User: The target is Mini-ribonuclease 3 from the Terrabacteria group, possibly just one domain of it: MEEKINLSDYIRRTFNLPDTDIKSYSGLTLAYIGDAIYDLIVRTYIVEQGNAPVNKLHKKVVKLVQASTQAKLFHQIEDRLTVKEQAVYKRGRNAKSFTSAKNADIVEYRTATGLEALIGYLYLSGQTDRMLELLSPILSGHEDIDKRP
The starting design is a 68-residue minibinder: QEEEEEEEEKEALTDKAFDIFDRMHKAVKSGDDDDMAAITPEDLALARRYLGSSKYYRRLLAKFLAQQ

Modelled complex:
């Protein structure tokens, strides 16, 4: 099986960082970086569909990165997760976090955090193809989220 | 000190409620009678107590009850 070089590997090599012991990372640490990586992937996808005014690009990105969209994505893919991936999701979901307002949906918020932890895990472990496979329903496979009549 | 113990218990029960939510979701999707029967009225009460305000929980509960 051929392993592809990814950004995590390039950063580690460029700055002489130690090998990542991913099992030692908390669910919140994984969600921390997963949030950024999810956003990066979404922005890359939207920008690479074609040049457009930045405010139009921003509106598309916000719609795809909001917690409600992340929760919907997780529920669409949860049956496809391996046992290890499910465990990582639960580490992020169960990590102590704040509900910032009374009207915030606890299932939505914690599910989104769990998904971000999973993405962070896949990113740091170099599983780029798997990460994109899991994200495909929100990007290419379910265009009705992006399409307008 | 007593407030800290209450918060730890509340978080532990919230985690259990999410595990029940996961089991409900699996049961609804599979339609497996054993999975459906394994979710007790006590499980549903716990999930409702901690997740009951969630629109995601309420939608799942409706599907779960419709399959019984």
Where do they meet?

Expert: The binder's first helix runs along target N94, R110, R93, E78 and D79. Binder L51 and the stretch from S54 to Y56 gather around target V107, with D105 and E108 nearby. All structures and binding outcomes here are computed, not measured.

User: What happens with the binder swaps F18->R, S54->H and Y56->N together?

Expert: This mutant underperforms the start by a wide margin in silico, with no reliable placement on the target. F18 lies against target R93, I106, V107 and R110, where another arginine could be repelled. S54 hydrogen-bonds to target D105, and Y56 to E108. Any of these swaps could be responsible.

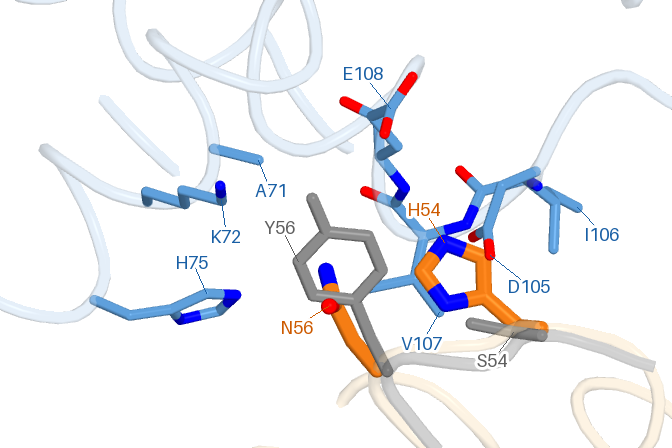
Y56->N and S54->H are overlaid on the earlier pose near target D105, V107 and E108, with old side chains gray, new ones orange and target residues blue. Each close-up shows one of several predicted models, with close polar atoms joined by dashes; the text follows the consensus of the predictions, so the two can differ.

User: And F18->P alone?

Expert: It is predicted to destabilize the complex severely, and the binding mode becomes uncertain. Proline removes the ring covering target I106 and V107 and, lacking a backbone NH, probably disrupts the first helix too.

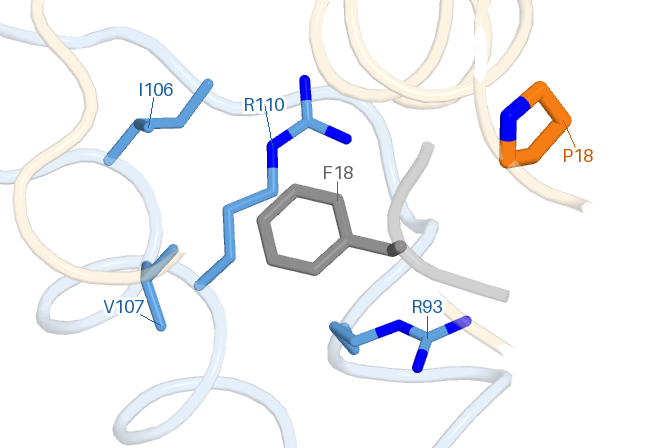
F18->P is overlaid on the earlier pose beside target R93, I106, V107 and R110.

User: How does D15->L fare?

Expert: It underperforms badly in silico, with no dependable pose. Binder D15, in the first helix, rests against target N94 and forms a salt bridge with R110. Leucine is similar in size but cannot hydrogen-bond through its side chain, which suggests this spot needs polarity.

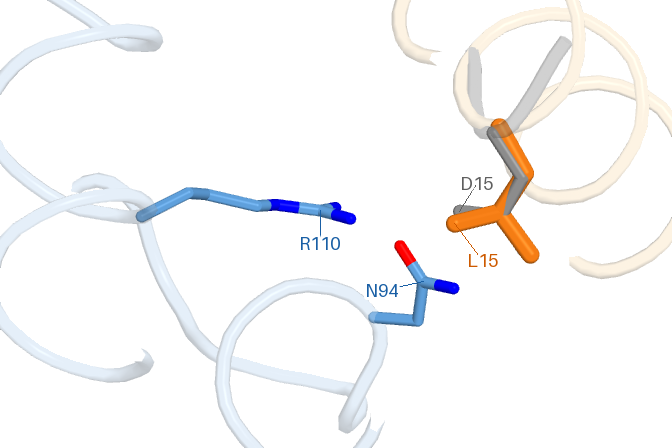
D15->L is overlaid on the earlier pose beside target N94 and R110.

User: What about F21->H?

Expert: The mutant is level with the start in silico, so F21 stays. Phenylalanine leans on target V107, while histidine only grazes H75 and V107. That packing appears to contribute little.

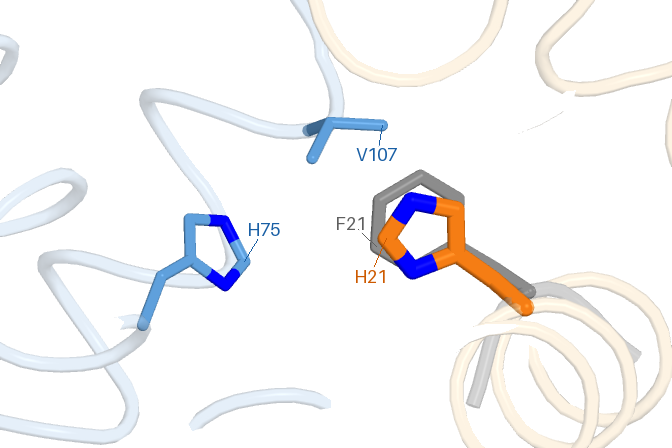
F21->H is shown with target H75 and V107.

User: Suppose H25->Q, K29->S and Y56->D are combined.

Expert: Together they are predicted to destabilize the complex greatly, leaving its arrangement unresolved. Binder H25 hydrogen-bonds to target E78, and K29 pairs with D79. Aspartate in place of Y56 would bring negative charge toward target D105 and E108. Repulsion is plausible, though no swap is isolated.

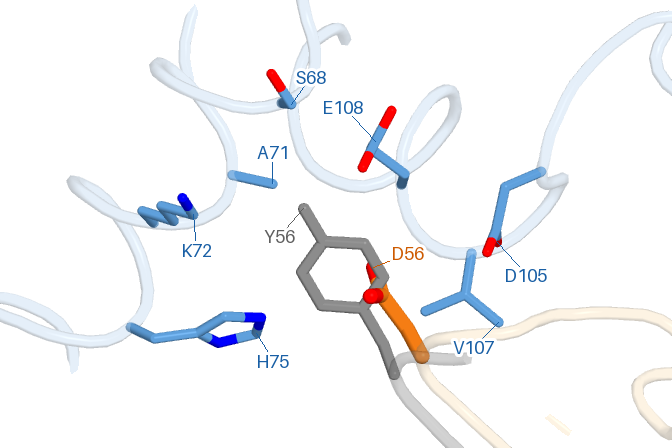
Y56->D is shown with target residues including H75, D105, V107 and E108.

User: What does E11->H do?

Expert: It outperforms the start in silico and becomes the running best. Glutamate at this first-helix position makes a salt bridge with target R110. Histidine hydrogen-bonds to R110 instead, adds a hydrogen bond to the N94 backbone and rests against K96. Engaging that target loop seems worth more than the charge pair.

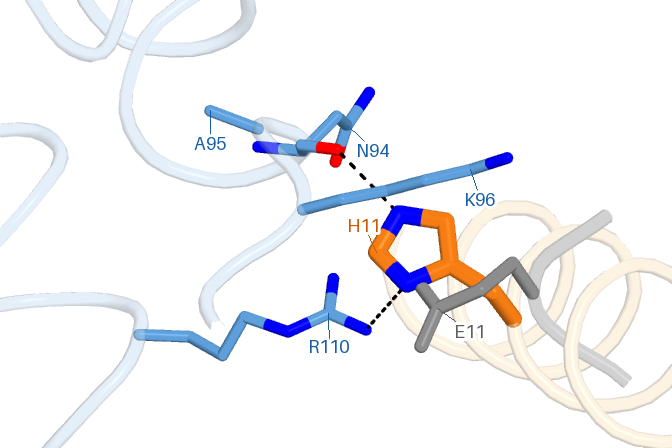
E11->H is shown with target N94, A95, K96 and R110.

User: With H11 in place, what about E8->Y, D15->H and D19->Q?

Expert: The mutant heavily underperforms the running best in silico, and no trustworthy pose emerges. Binder E8, D15 and D19 form salt bridges with target K96, R110 and R93, respectively. Stripping these acids from a helix facing positive charges may be too much at once.

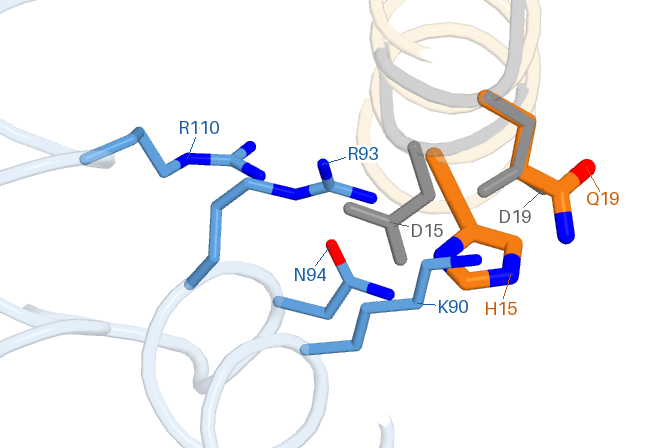
D15->H and D19->Q are overlaid on the earlier pose near target R93, N94 and R110.

User: And T14->A, H25->M and S54->Q?

Expert: A large destabilization is predicted, with the binder sitting differently. A14 lies against target I106 and R110, which threonine only brushes. M25 still touches target E78 but loses the hydrogen bond, and Q54 gives up the bond to D105 and only skims V107. The lost polar contacts may matter, but the altered pose obscures each swap's role.

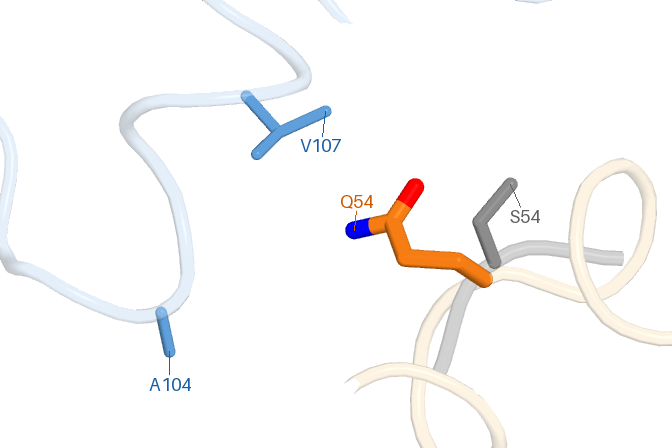
S54->Q is shown near target A104 and V107, with the old binder laid onto the new pose.

User: How about D15->N?

Expert: This swap is predicted to stabilize the complex, and it joins H11 in the running best. Asparagine stays against target N94, replaces the R110 salt bridge with a hydrogen bond, and gains another to the N94 backbone. Its amide can both donate and accept. Taken with the leucine result, this suggests the position needs hydrogen bonding more than charge.

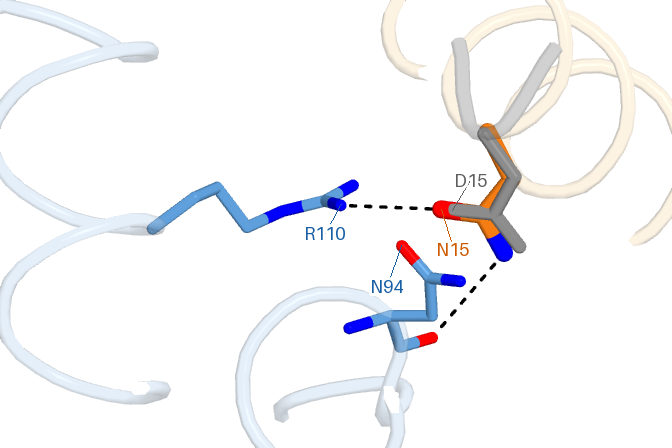
D15->N is shown with target N94 and R110.

User: What comes of H11->F, F21->K and S54->P?

Expert: In silico the mutant underperforms by far and cannot be placed with confidence. Phenylalanine cannot make H11's hydrogen bonds to target N94 and R110, lysine puts a charge beside V107, and proline removes the loop hydroxyl near D105. Their separate costs are unknown.

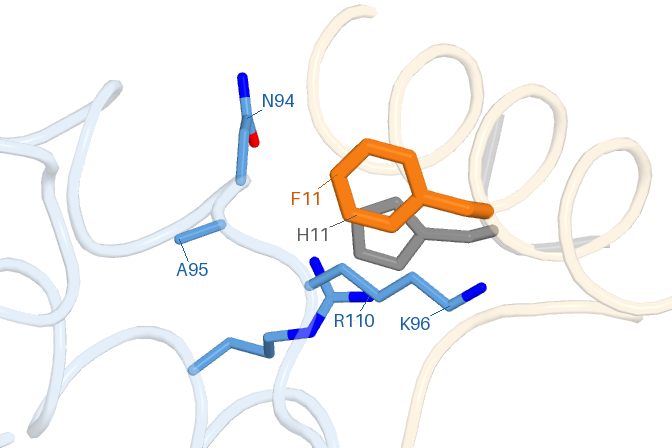
H11->F is overlaid on the earlier pose beside target N94, K96 and R110.

User: What about E7->D, F18->P and K29->L?

Expert: These are predicted to destabilize the complex sharply, with no settled binding mode. Binder E7 hardly reaches target K96, while K29 pairs with D79. F18->P is very damaging alone in an earlier mutant, so a disrupted helix could be explanation enough.

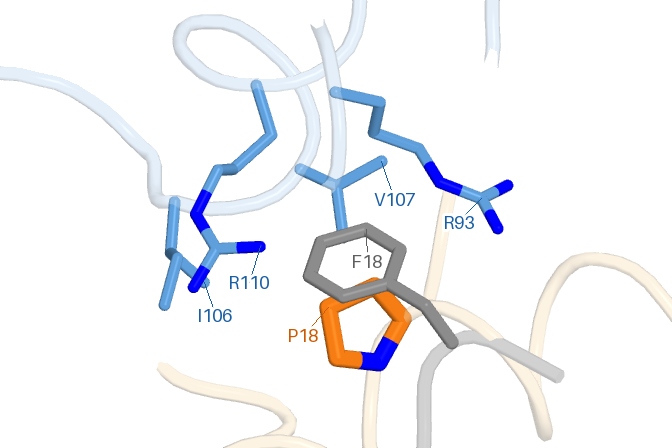
F18->P is overlaid on the earlier pose with target R93, I106, V107 and R110.

User: What does Y56->A do alone?

Expert: It underperforms the running best in silico. Tyrosine, in the fourth helix, lies against target D105, V107 and E108 and hydrogen-bonds to E108. Alanine still touches V107 and makes a backbone hydrogen bond to D105, but cannot reach E108. Binder H25 and K29 pick up contacts with target H75, while D22 loses its K90 salt bridge and nears E78. The tyrosine's reach and hydroxyl probably both help.

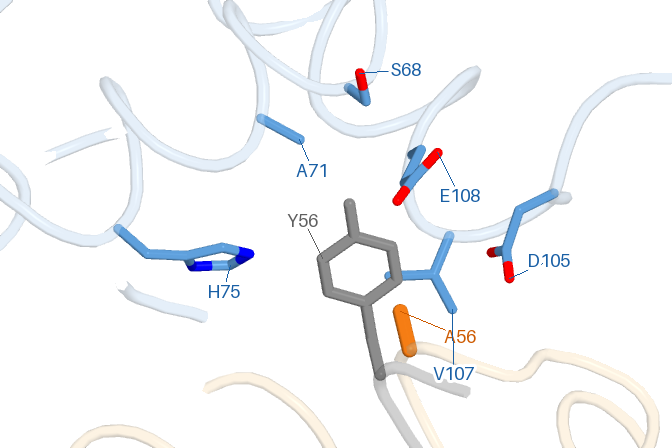
Y56->A is shown with target residues including D105, V107 and E108.

User: And D22->Y, S53->Y and Y56->W?

Expert: The prediction is a strongly destabilized complex of uncertain geometry. Binder D22 can no longer pair with target K90 and R93, and tryptophan lacks the hydroxyl Y56 offers E108. S53, in a loop, has no persistent target contact to lose. Crowding is possible, but no single cause can be assigned.

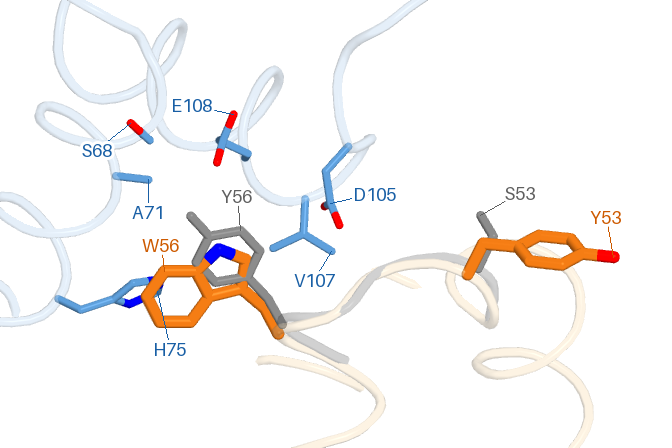
Y56->W and S53->Y are overlaid on the earlier pose near target D105, V107 and E108.

User: How does F21->Y compare?

Expert: It matches the running best in silico and is not kept. Either ring rests on target V107, and the added hydroxyl finds no evident partner.

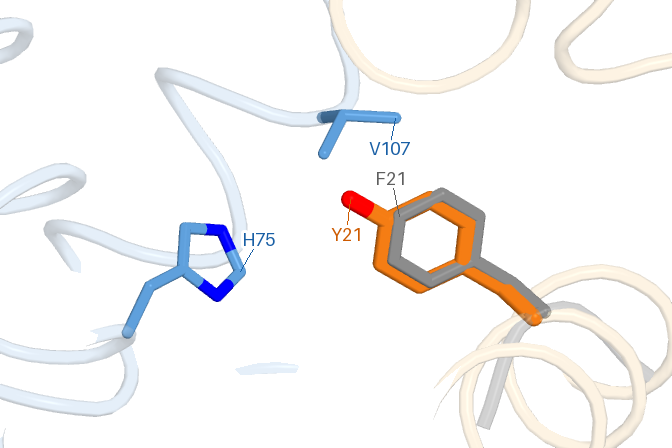
F21->Y is shown with target H75 and V107.

User: What about D22->E?

Expert: Predicted stability is essentially unchanged, so D22 stays. Glutamate keeps the salt bridge to target R93 and hydrogen-bonds to Y89, while binder D19 takes over the pairing with K90. However, E22 sits near the like charge of target E78, and binder N15 loses its bond to the N94 backbone. Gains and losses appear to cancel.

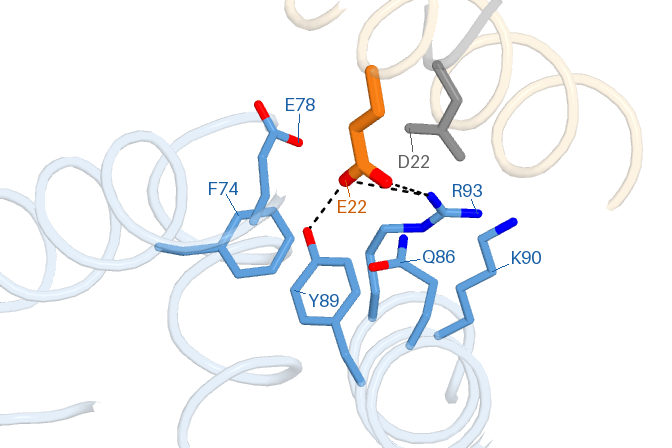
D22->E is shown with target residues including E78, Y89, K90 and R93.

User: And D22->W?

Expert: That mutant underperforms steeply in silico. Tryptophan lies against target F74 and E78 but forfeits the salt bridges to K90 and R93. Since glutamate is tolerated, this first-helix position seems to favor an acid over a bulky ring.

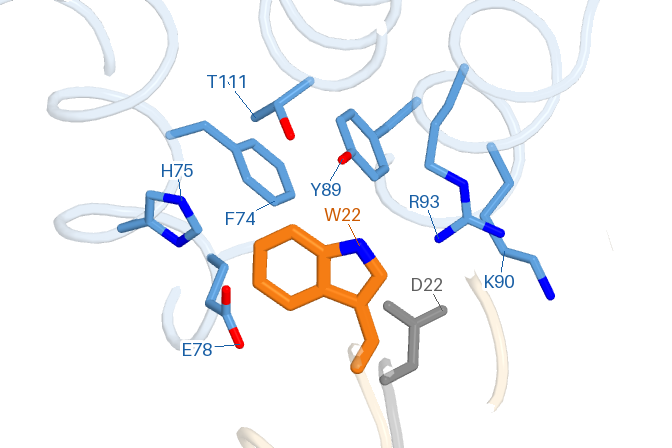
D22->W is shown with target residues including F74, E78, K90 and R93.

User: What happens with K29->L alone?

Expert: It ties with the running best in silico and is not carried forward. Leucine loses the salt bridge to target D79 and scarcely touches it, while binder Y56 gains contact with target H75. This charge pair at the end of the interface looks dispensable.

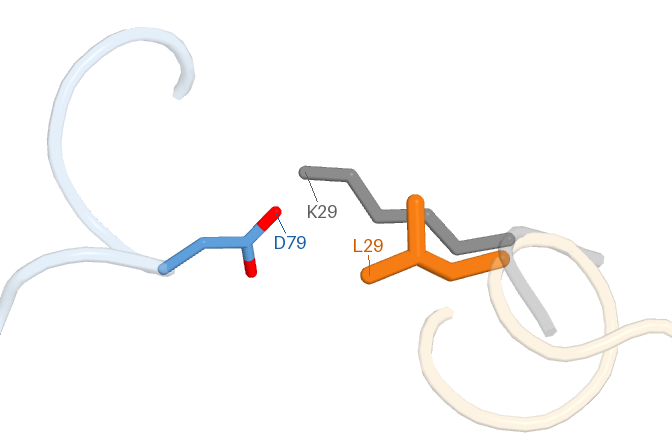
K29->L is shown with target D79.

User: How do D19->Q, F21->N and L51->F fare?

Expert: They are predicted to destabilize the complex substantially, and the binder shifts. Q19 loses the salt bridge to target R93, N21 lets go of V107, and F51, in the third helix, touches V107 as leucine does. Binder R49 and Y50 now reach target N103, but the hydrogen bonds from H25 to target E78 and from S54 to D105 disappear. The cost may lie in this rearrangement, which cannot be traced to one swap.

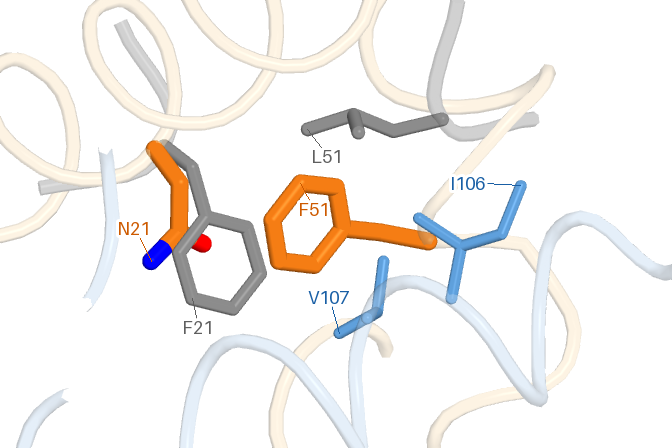
L51->F and F21->N are shown with target I106 and V107.

User: And Q1->S, F18->L and F21->Y?

Expert: This mutant outperforms the running best in silico, and all three swaps are kept. Neither residue at position 1 holds a target contact. L18 stays against target R93, V107 and R110 but leaves I106, while Y21 now touches H75 as well as V107. The salt bridge with target K90 passes from binder D22 to D19, and D22 nears E78. F21->Y alone is neutral, so the smaller leucine may help the helix settle, but its effect is not isolated.

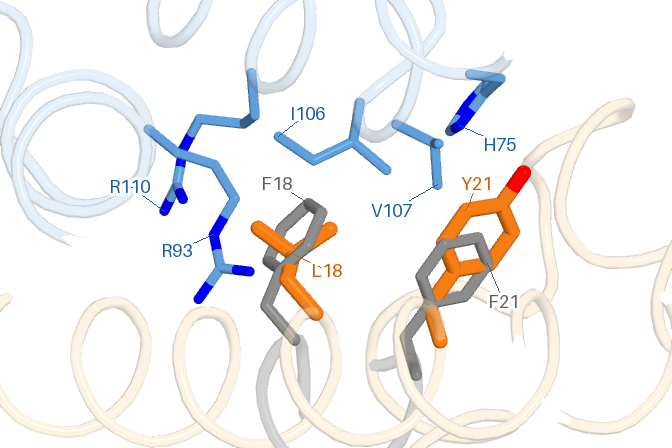
F18->L and F21->Y are shown with target H75, R93, I106, V107 and R110.

User: Which design is best overall?

Expert: The one carrying Q1->S, E11->H, D15->N, F18->L and F21->Y. It far outperforms the start in silico, and its interface is confidently predicted.
Its sequence is: SEEEEEEEEKHALTNKALDIYDRMHKAVKSGDDDDMAAITPEDLALARRYLGSSKYYRRLLAKFLAQQ

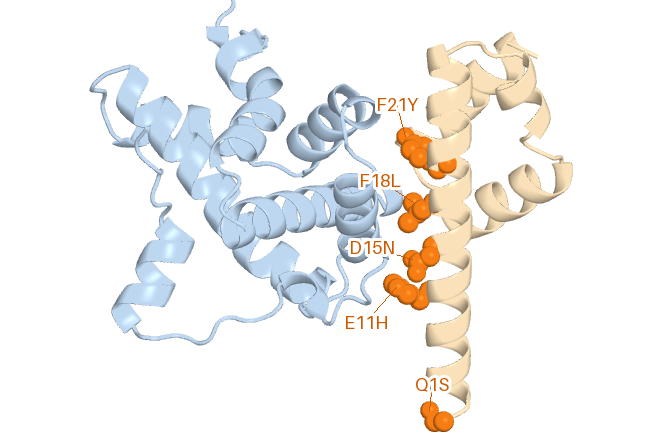
The final complex shows the target in pale blue and the binder in pale orange, with side chains that differ from the start as orange spheres.

User: What does this target want from a binder?

Expert: The predictions favor hydrogen-bonding side chains at binder positions 11 and 15, where histidine and asparagine each link the target's N94 backbone with R110 and do better than the original acids. Further along, they favor a helix-compatible hydrophobic residue at 18, such as leucine or phenylalanine, against target V107 and the flanking arginines. Position 22 suits aspartate or glutamate facing target R93, and tyrosine at 56 reaches across target V107 to E108.

Binder D19, H25 and S54 keep polar contacts with target R93, E78 and D105, respectively, though their value is less certain because they change only in combinations. Position 21 accepts several aromatic rings, and position 29 can do without its charge. The swaps the predictions argue against most directly are leucine at 15, proline at 18, tryptophan at 22 and alanine at 56.